Shaping a minibinder against a DUF493 family protein

The site on this target, a DUF493 family protein from a Flavobacteriales bacterium, poses a mixed chemical problem. Its strands and loops place hydrophobic side chains beside lysines, serines and exposed backbone, so a binder has to cover greasy surface while compensating any polar groups it takes away from water.

The target sequence is: MRIFAADMDDEKREDLRQKLEAFHTWPSVYIYKFIFPTDIDKLAELKERFPEDVEYSLKSSSTGKYTSVTIKEMVLSADVIFQRYEDVSEIEGIISL

The starting binder, 63 residues long, is: PTEEEFIEAIDFILRELLEYSGDLDEAANVLRDQAPNIFPGELTEEEFERYLSIVYNEVRAEQ

Predicted structure:
């Protein structure tokens, strides 16, 4: 079960928003993690969904066939986090954590 | 992809999920949910569960 799912109904989305608000004081650094089969175009698409000044860290599987991207962003609210996941959901083949 | 390649992929993904969530069972459930997205049409449910079990037990033994 993903924490953020594009098909989440309004009740589940609101419950998650309340949990995020309870665990964070804003502004806060939020850490995203995305995993996908290694693809430089897909990495570029991912980066386009975030401000240019966010911190990116990459890992590759031992064969190089999979890439894990960790993104740290200073966010002003839970709504920014939801917007990022929604934007990334438009990209096929990415596991959003 | 060979059986060994799938096991290696599942090992990488499960460990990344574990690092993020801190809970191996939660990580395994997320990977199970995402298997059709990351391995589209590549594995039967039985094959996936067998490979996941192998990796899960290896990772659990290290914890």
């Amino acid at each position: 079960m993903r924490i953020f799912a594009a098909d989440m109904d309004d009740e589940k989305r609101e419950d998650l928003r309340q949990k995020l608000e309870a665990f964070h004081t804003w502004p806060s650094v939020y850490i995203y993690k995305f995993i996908f089969p290694t693809d430089i175009d897909k990495l570029a698409e991912l980066k386009e969904r975030f401000p240019e000044d966010v911190e990116y860290s990459l890992k590759s599987s031992s064969t190089g066939k999979y890439t894990s991207v960790t993104i740290k962003e200073m966010v002003l609210s839970a709504d920014v986090i939801f917007q990022r996941y929604e934007d990334v959901s438009e990209i096929e083949g990415i596991i959003s954590l | 992809p060979t059986e060994e390649e799938f096991i290696e992929a599942i090992d990488f993904i499960l460990r990344e999920l574990l690092e993020y969530s801190g809970d191996l069972d939660e990580a395994a459930n997320v990977l199970r949910d995402q298997a059709p997205n990351i391995f589209p049409g590549e594995l039967t449910e039985e094959e996936f569960e067998r490979y996941l079990s192998i990796v899960y037990n290896e990772v659990r033994a290290e914890q």

All structures and binding outcomes here are computed, and none has been measured. Each candidate is made from the running best, and substitutions always refer to the binder.

The variant with p.Val30Trp and p.Phe39Val looks, in prediction, like a worse binder than the starting design. On helix 2, Trp30 reaches target Ile3 and Leu97 where valine had no stable contact, while loop residue 39 loses its faint touch on target Tyr66. Binder Tyr20 also loses contacts with target Ile31 and Leu97, so the large ring may crowd it, though neither substitution is tested alone.

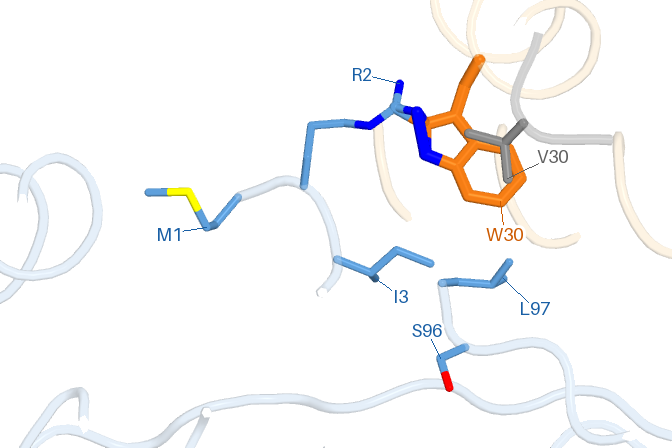
The p.Val30Trp site, old side chain gray and new orange, with target residues including Ile3 and Leu97 in blue. Here and below, any dashes link polar atoms that lie close in one sampled model; the text goes by what most predictions agree on, which may be fewer bonds.

Under p.Glu8Arg and p.Phe12Trp, both on helix 1, predicted binding is essentially unaffected. Arg8 gives up glutamate's hydrogen bond to target Ser62 and its contact with Thr63, while Trp12 covers the same target residues as phenylalanine: Lys59, Ser60, Ser61, Tyr66 and Ser68. This surface seems to accept a larger ring, but the pair is not kept.

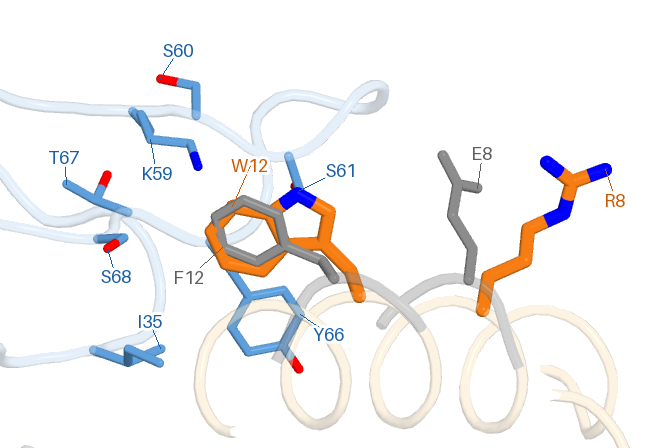
Substitutions p.Phe12Trp and p.Glu8Arg, with target Lys59, Ser61 and Tyr66.

If the binder takes on p.Pro36Asp, its engagement with the target is expected to be preserved. Neither side chain makes a lasting target contact from this helix 2 position, which probably explains the indifference. Proline stays.

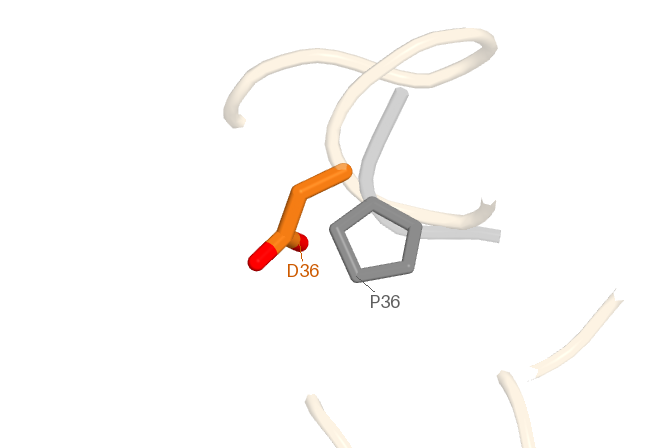
The p.Pro36Asp site, with no target residue near enough to draw.

Assuming the binder acquires p.Val30Phe and p.Asn37Asp, the complex is predicted to be less stable. Phe30 gains contact with target Ile3 and Ile95, but binder Gln34 leaves Ile95. Further along helix 2, Asp37 loses asparagine's contact with target Gly93 and its hydrogen bond to the Ile94 backbone. Aspartate lacks the amide's hydrogen bond donor, a plausible cost, although either substitution could be responsible.

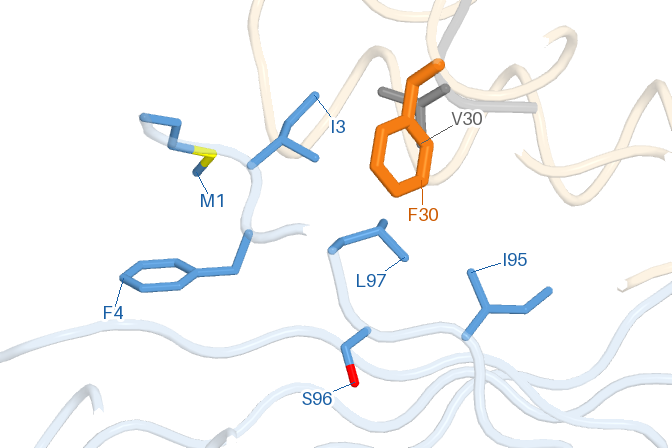
Substitution p.Val30Phe, with target Ile3, Ile95 and Leu97.

The p.Gln34Ala variant is modelled as a worse binder than the running best. Gln34, on helix 2, lies against target Ile95, which alanine does not reach, and binder Asn37 loses its bond to the target Ile94 backbone. A longer side chain here may steady the helix against that loop.

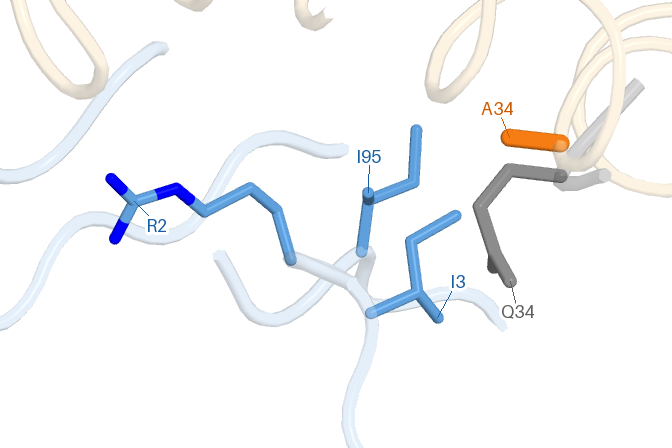
Substitution p.Gln34Ala, with target Arg2, Ile3 and Ile95.

Under p.Ile38Phe, computed binding is about the same. Ile38, on helix 2, nestles among target Pro37, Tyr66 and Ile95. Phenylalanine trades Pro37 for target Ile35 and adds a backbone hydrogen bond to Tyr66, while binder Asn37 swaps its bond to target Ile94 for contact with Ile95. Gains and losses seem to cancel, and isoleucine stays.

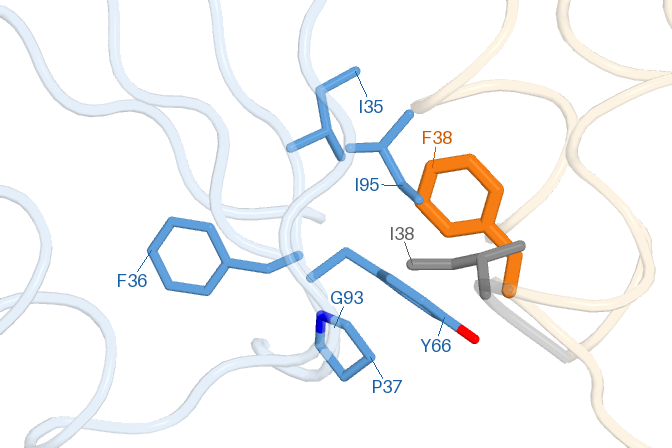
Substitution p.Ile38Phe, with target Ile35, Pro37, Tyr66 and Ile95.

If the binder takes on p.Glu16Ala and p.Glu19Gln, its engagement is expected to be severely impaired. Both helix 1 glutamates form salt bridges with target Lys33 and Lys59, and Glu16 also touches target Ile35 and hydrogen bonds to Ser68. The variant cannot be placed reliably on the target, so its contacts are unknown. Removing both charges that face the lysines is a likely cause.

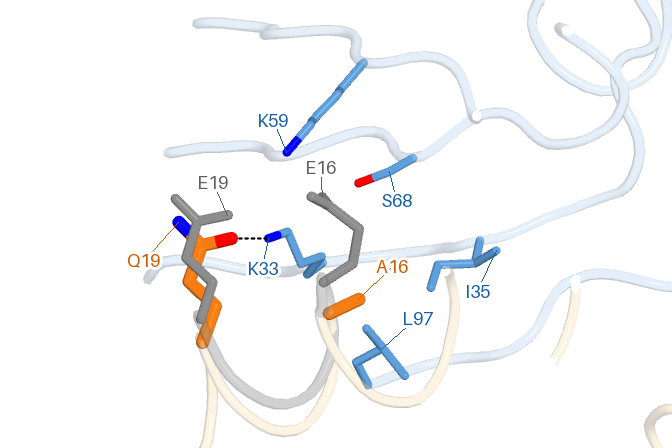
Substitutions p.Glu16Ala and p.Glu19Gln, with target Lys33, Lys59 and Ser68.

Assuming the binder acquires p.Tyr20Phe, the modelled complex is more stable, and this candidate becomes the running best. The helix 1 ring still rests on target Lys33 and Leu97 but no longer hydrogen bonds to the backbone of Ile31 and Leu97. Lost bonds do not explain a gain by themselves. Perhaps they fail to repay the cost of stripping water from the hydroxyl in this setting.

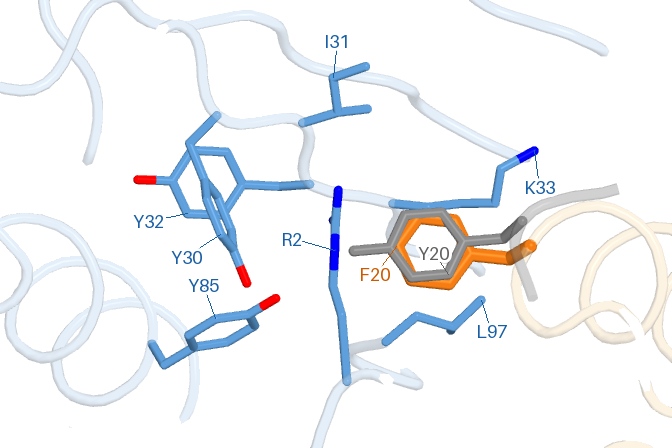
Substitution p.Tyr20Phe, with target Ile31, Lys33 and Leu97.

The p.Ala9Arg variant looks like a worse binder than the running best in the prediction. Position 9, on helix 1, still meets target Tyr66, but binder Ile13, Leu17 and Gln34 lose contact with target Tyr66, Ile35 and Ile95, respectively. Despite some new contacts elsewhere, the long, charged side chain appears to disturb a close hydrophobic fit.

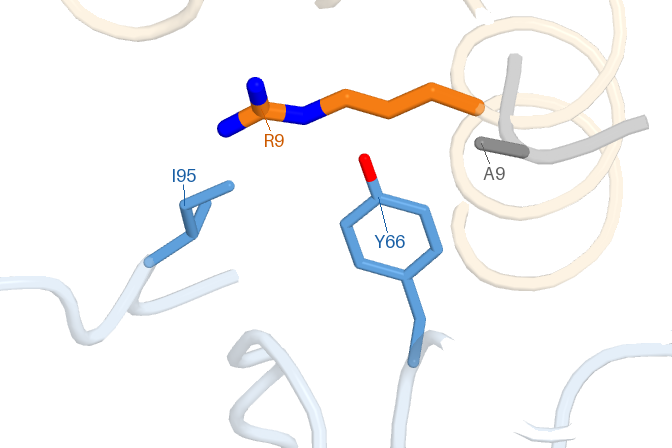
Substitution p.Ala9Arg, with target Tyr66 and Ile95.

Under p.Glu19Phe and p.Ile38Val, predicted binding is far worse. Phe19 forfeits the salt bridge to target Lys59 and finds no lasting replacement. Val38 keeps target Ile95 but lets go of Phe36, Pro37 and Tyr66. Charge pairing and hydrophobic packing are lost together, so their shares cannot be separated.

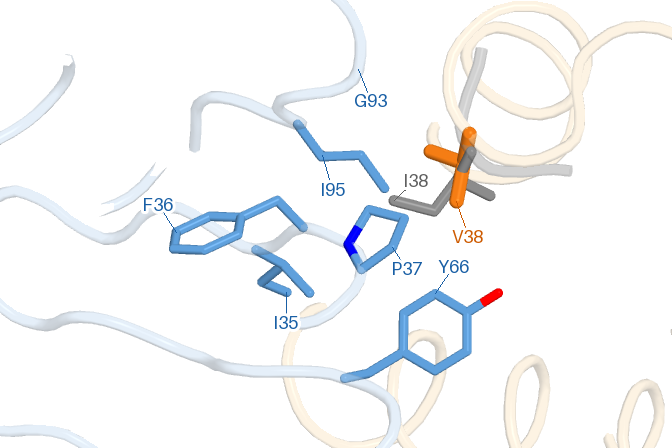
Substitution p.Ile38Val, with target Phe36, Pro37, Tyr66 and Ile95.

If the binder takes on p.Glu19Gln and p.Asn37Met, its engagement is predicted to be greatly impaired. Gln19 reduces the salt bridge with target Lys59 to a hydrogen bond. Met37 touches target Gly93 and Ile95 but loses asparagine's bonds to the Gly93 and Ile94 backbone. Binder Leu17, Gln34 and Ile38 also shed contacts, suggesting that one or both original residues help seat the helices.

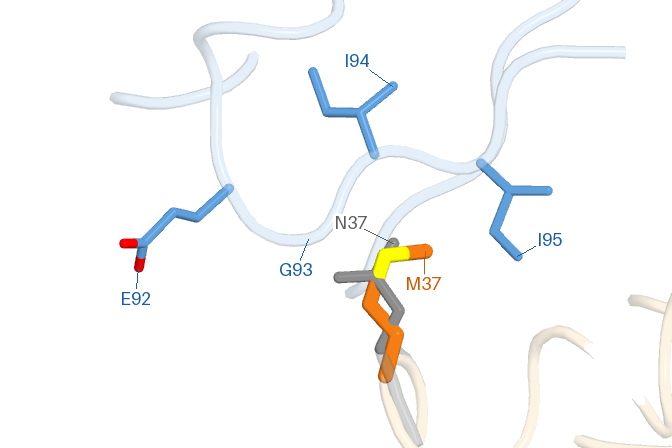
Substitution p.Asn37Met, with target Gly93, Ile94 and Ile95.

Assuming the binder acquires p.Phe12Tyr, the complex is expected to be less stable. Tyr12 hydrogen bonds to target Ser68 but no longer lies against that residue or Lys59. Binder Glu16 also loses its packing with Ser68, as does binder Leu17 with target Ile35. Since tryptophan was accommodated, the hydroxyl is a likelier problem than size.

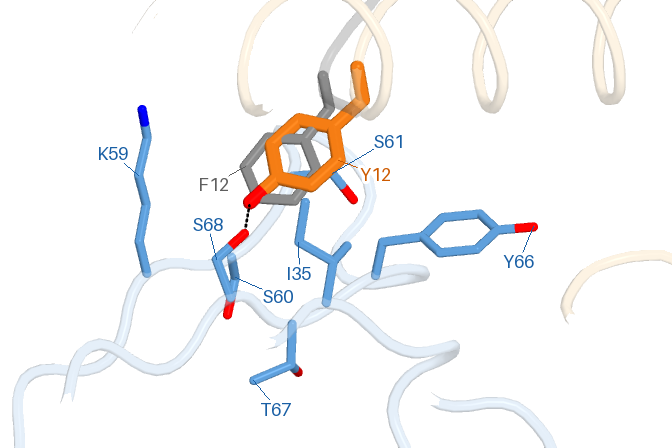
Substitution p.Phe12Tyr, with target Lys59, Tyr66 and Ser68.

The p.Val30Lys variant is predicted to be a better binder than the running best, and it is carried forward. Valine only grazes target Ile95, whereas lysine hydrogen bonds to the backbone of target Ser96. A flexible chain ending in a donor seems to suit this exposed backbone, making a bond that neither aromatic replacement made.

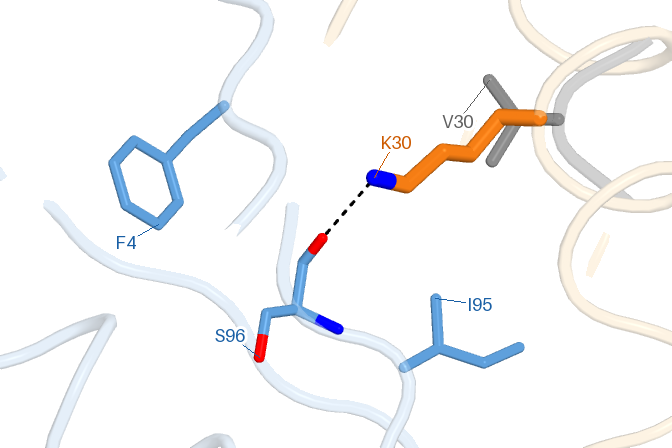
Substitution p.Val30Lys, with target Phe4, Ile95 and Ser96.

Under p.Leu17Ile and p.Gln34Glu, computed binding is far better, and both join the running best. Their own partners are unchanged: target Leu97 for position 17 on helix 1, and target Ile95 for position 34. Elsewhere, binder Ser21 and Lys30 now reach target Ile3, and Lys30 also meets Leu97. Isoleucine's branching may adjust the fit, or Glu34 may orient Lys30 from a helical turn away, but neither can be credited alone.

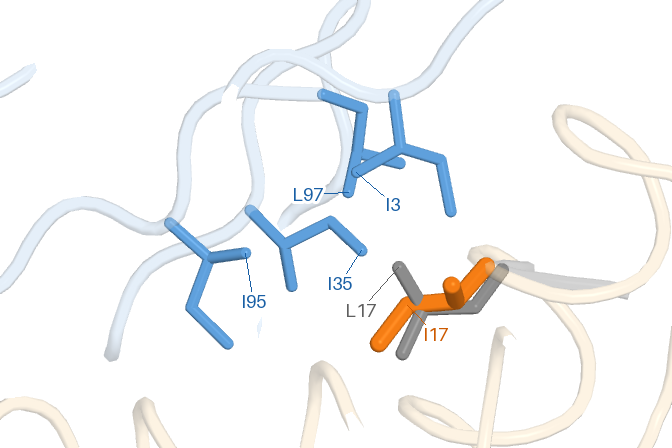
Substitution p.Leu17Ile, with target Ile3, Ile35, Ile95 and Leu97.

If the binder takes on p.Phe12Leu and p.Ile38Leu, its engagement is expected to be sharply impaired. No dependable arrangement of the complex emerges to compare with the old contacts, in which Phe12 and Ile38 each cover a broad patch including target Tyr66. Both replacements are hydrophobic, so shape probably matters at one or both positions.

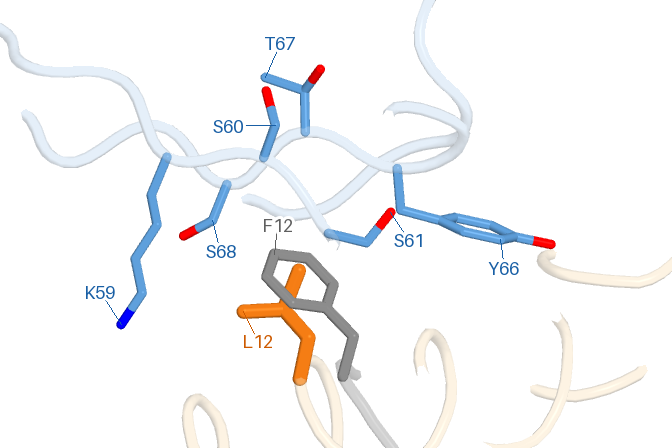
Substitution p.Phe12Leu, with target Lys59, Ser61, Tyr66 and Ser68.

Assuming the binder acquires p.Glu19Asp, the modelled complex is about as stable as before, and glutamate is retained. The shorter aspartate only brushes target Lys33 and Lys59, where glutamate forms salt bridges. A nearby negative charge may therefore be enough, even without close pairing.

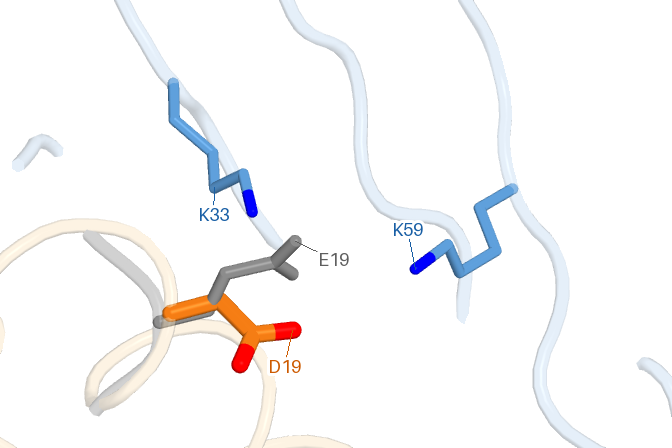
Substitution p.Glu19Asp, with target Lys33 and Lys59.

The variant with p.Ile13Ala and p.Glu19Leu looks, by computation, like a far worse binder than the running best. Ile13 lies against target Ile35 and Tyr66, while alanine scarcely reaches Ile35. Leu19 replaces the lysine salt bridges with a glancing contact on target Lys59. Binder Ile38 also loses target Phe36 and Pro37, and binder Phe39 loses Tyr66. A hydrophobic gap and a missing charge could both contribute.

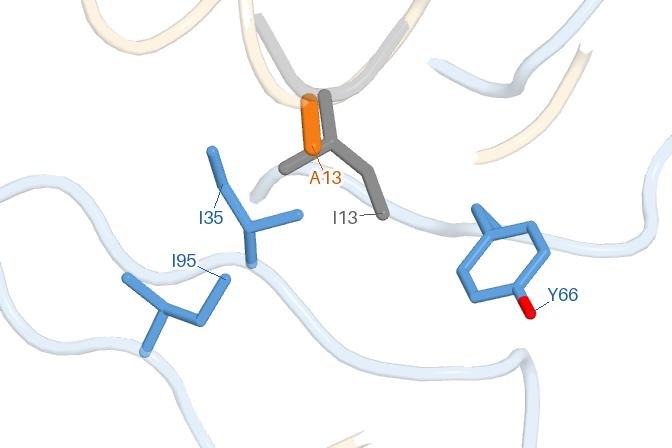
Substitution p.Ile13Ala, with target Ile35, Tyr66 and Ile95.

Under p.Phe20Tyr, predicted binding is about unchanged, and phenylalanine stays. Tyrosine regains its bond to the target Ile31 backbone and keeps the ring's contacts with Ile31, Tyr32, Lys33 and Leu97, but loses target Arg2. Phenylalanine's earlier advantage thus seems to depend on the surrounding sequence, though the hydroxyl brings no net benefit in either setting.

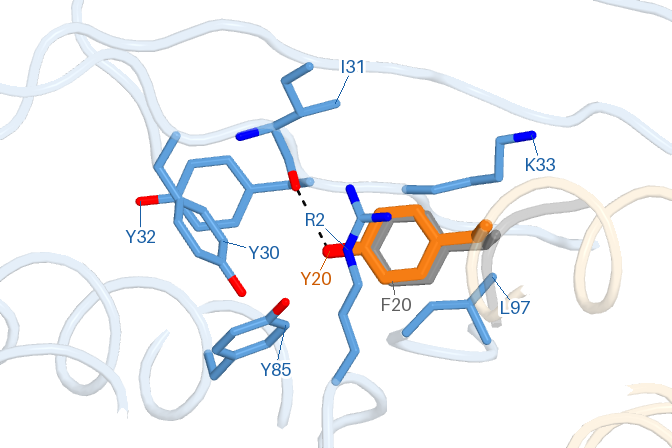
Substitution p.Phe20Tyr, with target Arg2, Ile31, Tyr32, Lys33 and Leu97.

The overall best design carries p.Leu17Ile, p.Tyr20Phe, p.Val30Lys and p.Gln34Glu. It is predicted to bind far better than the start, with a confidently modelled interface.

Its sequence is: PTEEEFIEAIDFILREILEFSGDLDEAANKLRDEAPNIFPGELTEEEFERYLSIVYNEVRAEQ

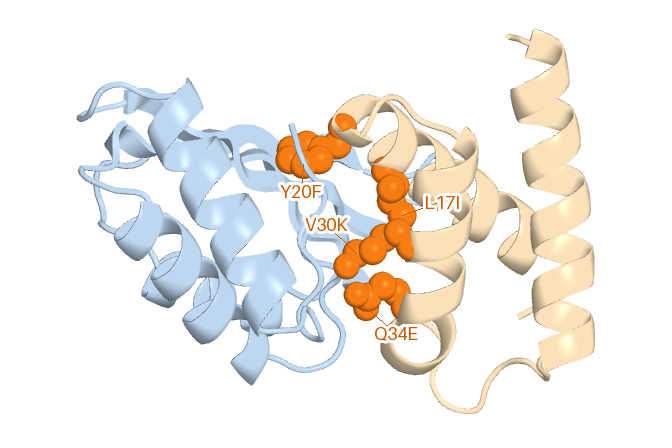
The whole final complex, target pale blue and binder pale orange, with side chains that differ from the start as orange spheres.

The predictions favor a binder that surrounds target Tyr66 and the nearby Ile35 and Ile95 with well-fitted hydrophobic side chains: a small alanine at 9, phenylalanine at 12 and isoleucine at 13 and 38. Tryptophan at 12 and phenylalanine at 38 appear tolerated. Beside this patch, they favor acidic residues at binder positions 16 and 19, facing target Lys33 and Lys59, and an aromatic ring at 20 that needs no hydroxyl.

Along the target loop from Gly93 to Leu97, they favor backbone hydrogen bonds from binder Lys30 and Asn37, a side chain at 34 long enough to reach target Ile95, and binder Ile17 together with Glu34. They disfavor arginine at 9, tyrosine at 12 and alanine at 34. The largest predicted losses come with removing the acidic charges at 16 and 19 or with shrinking or reshaping the hydrophobic residues at 12, 13 and 38, although that evidence comes entirely from paired substitutions.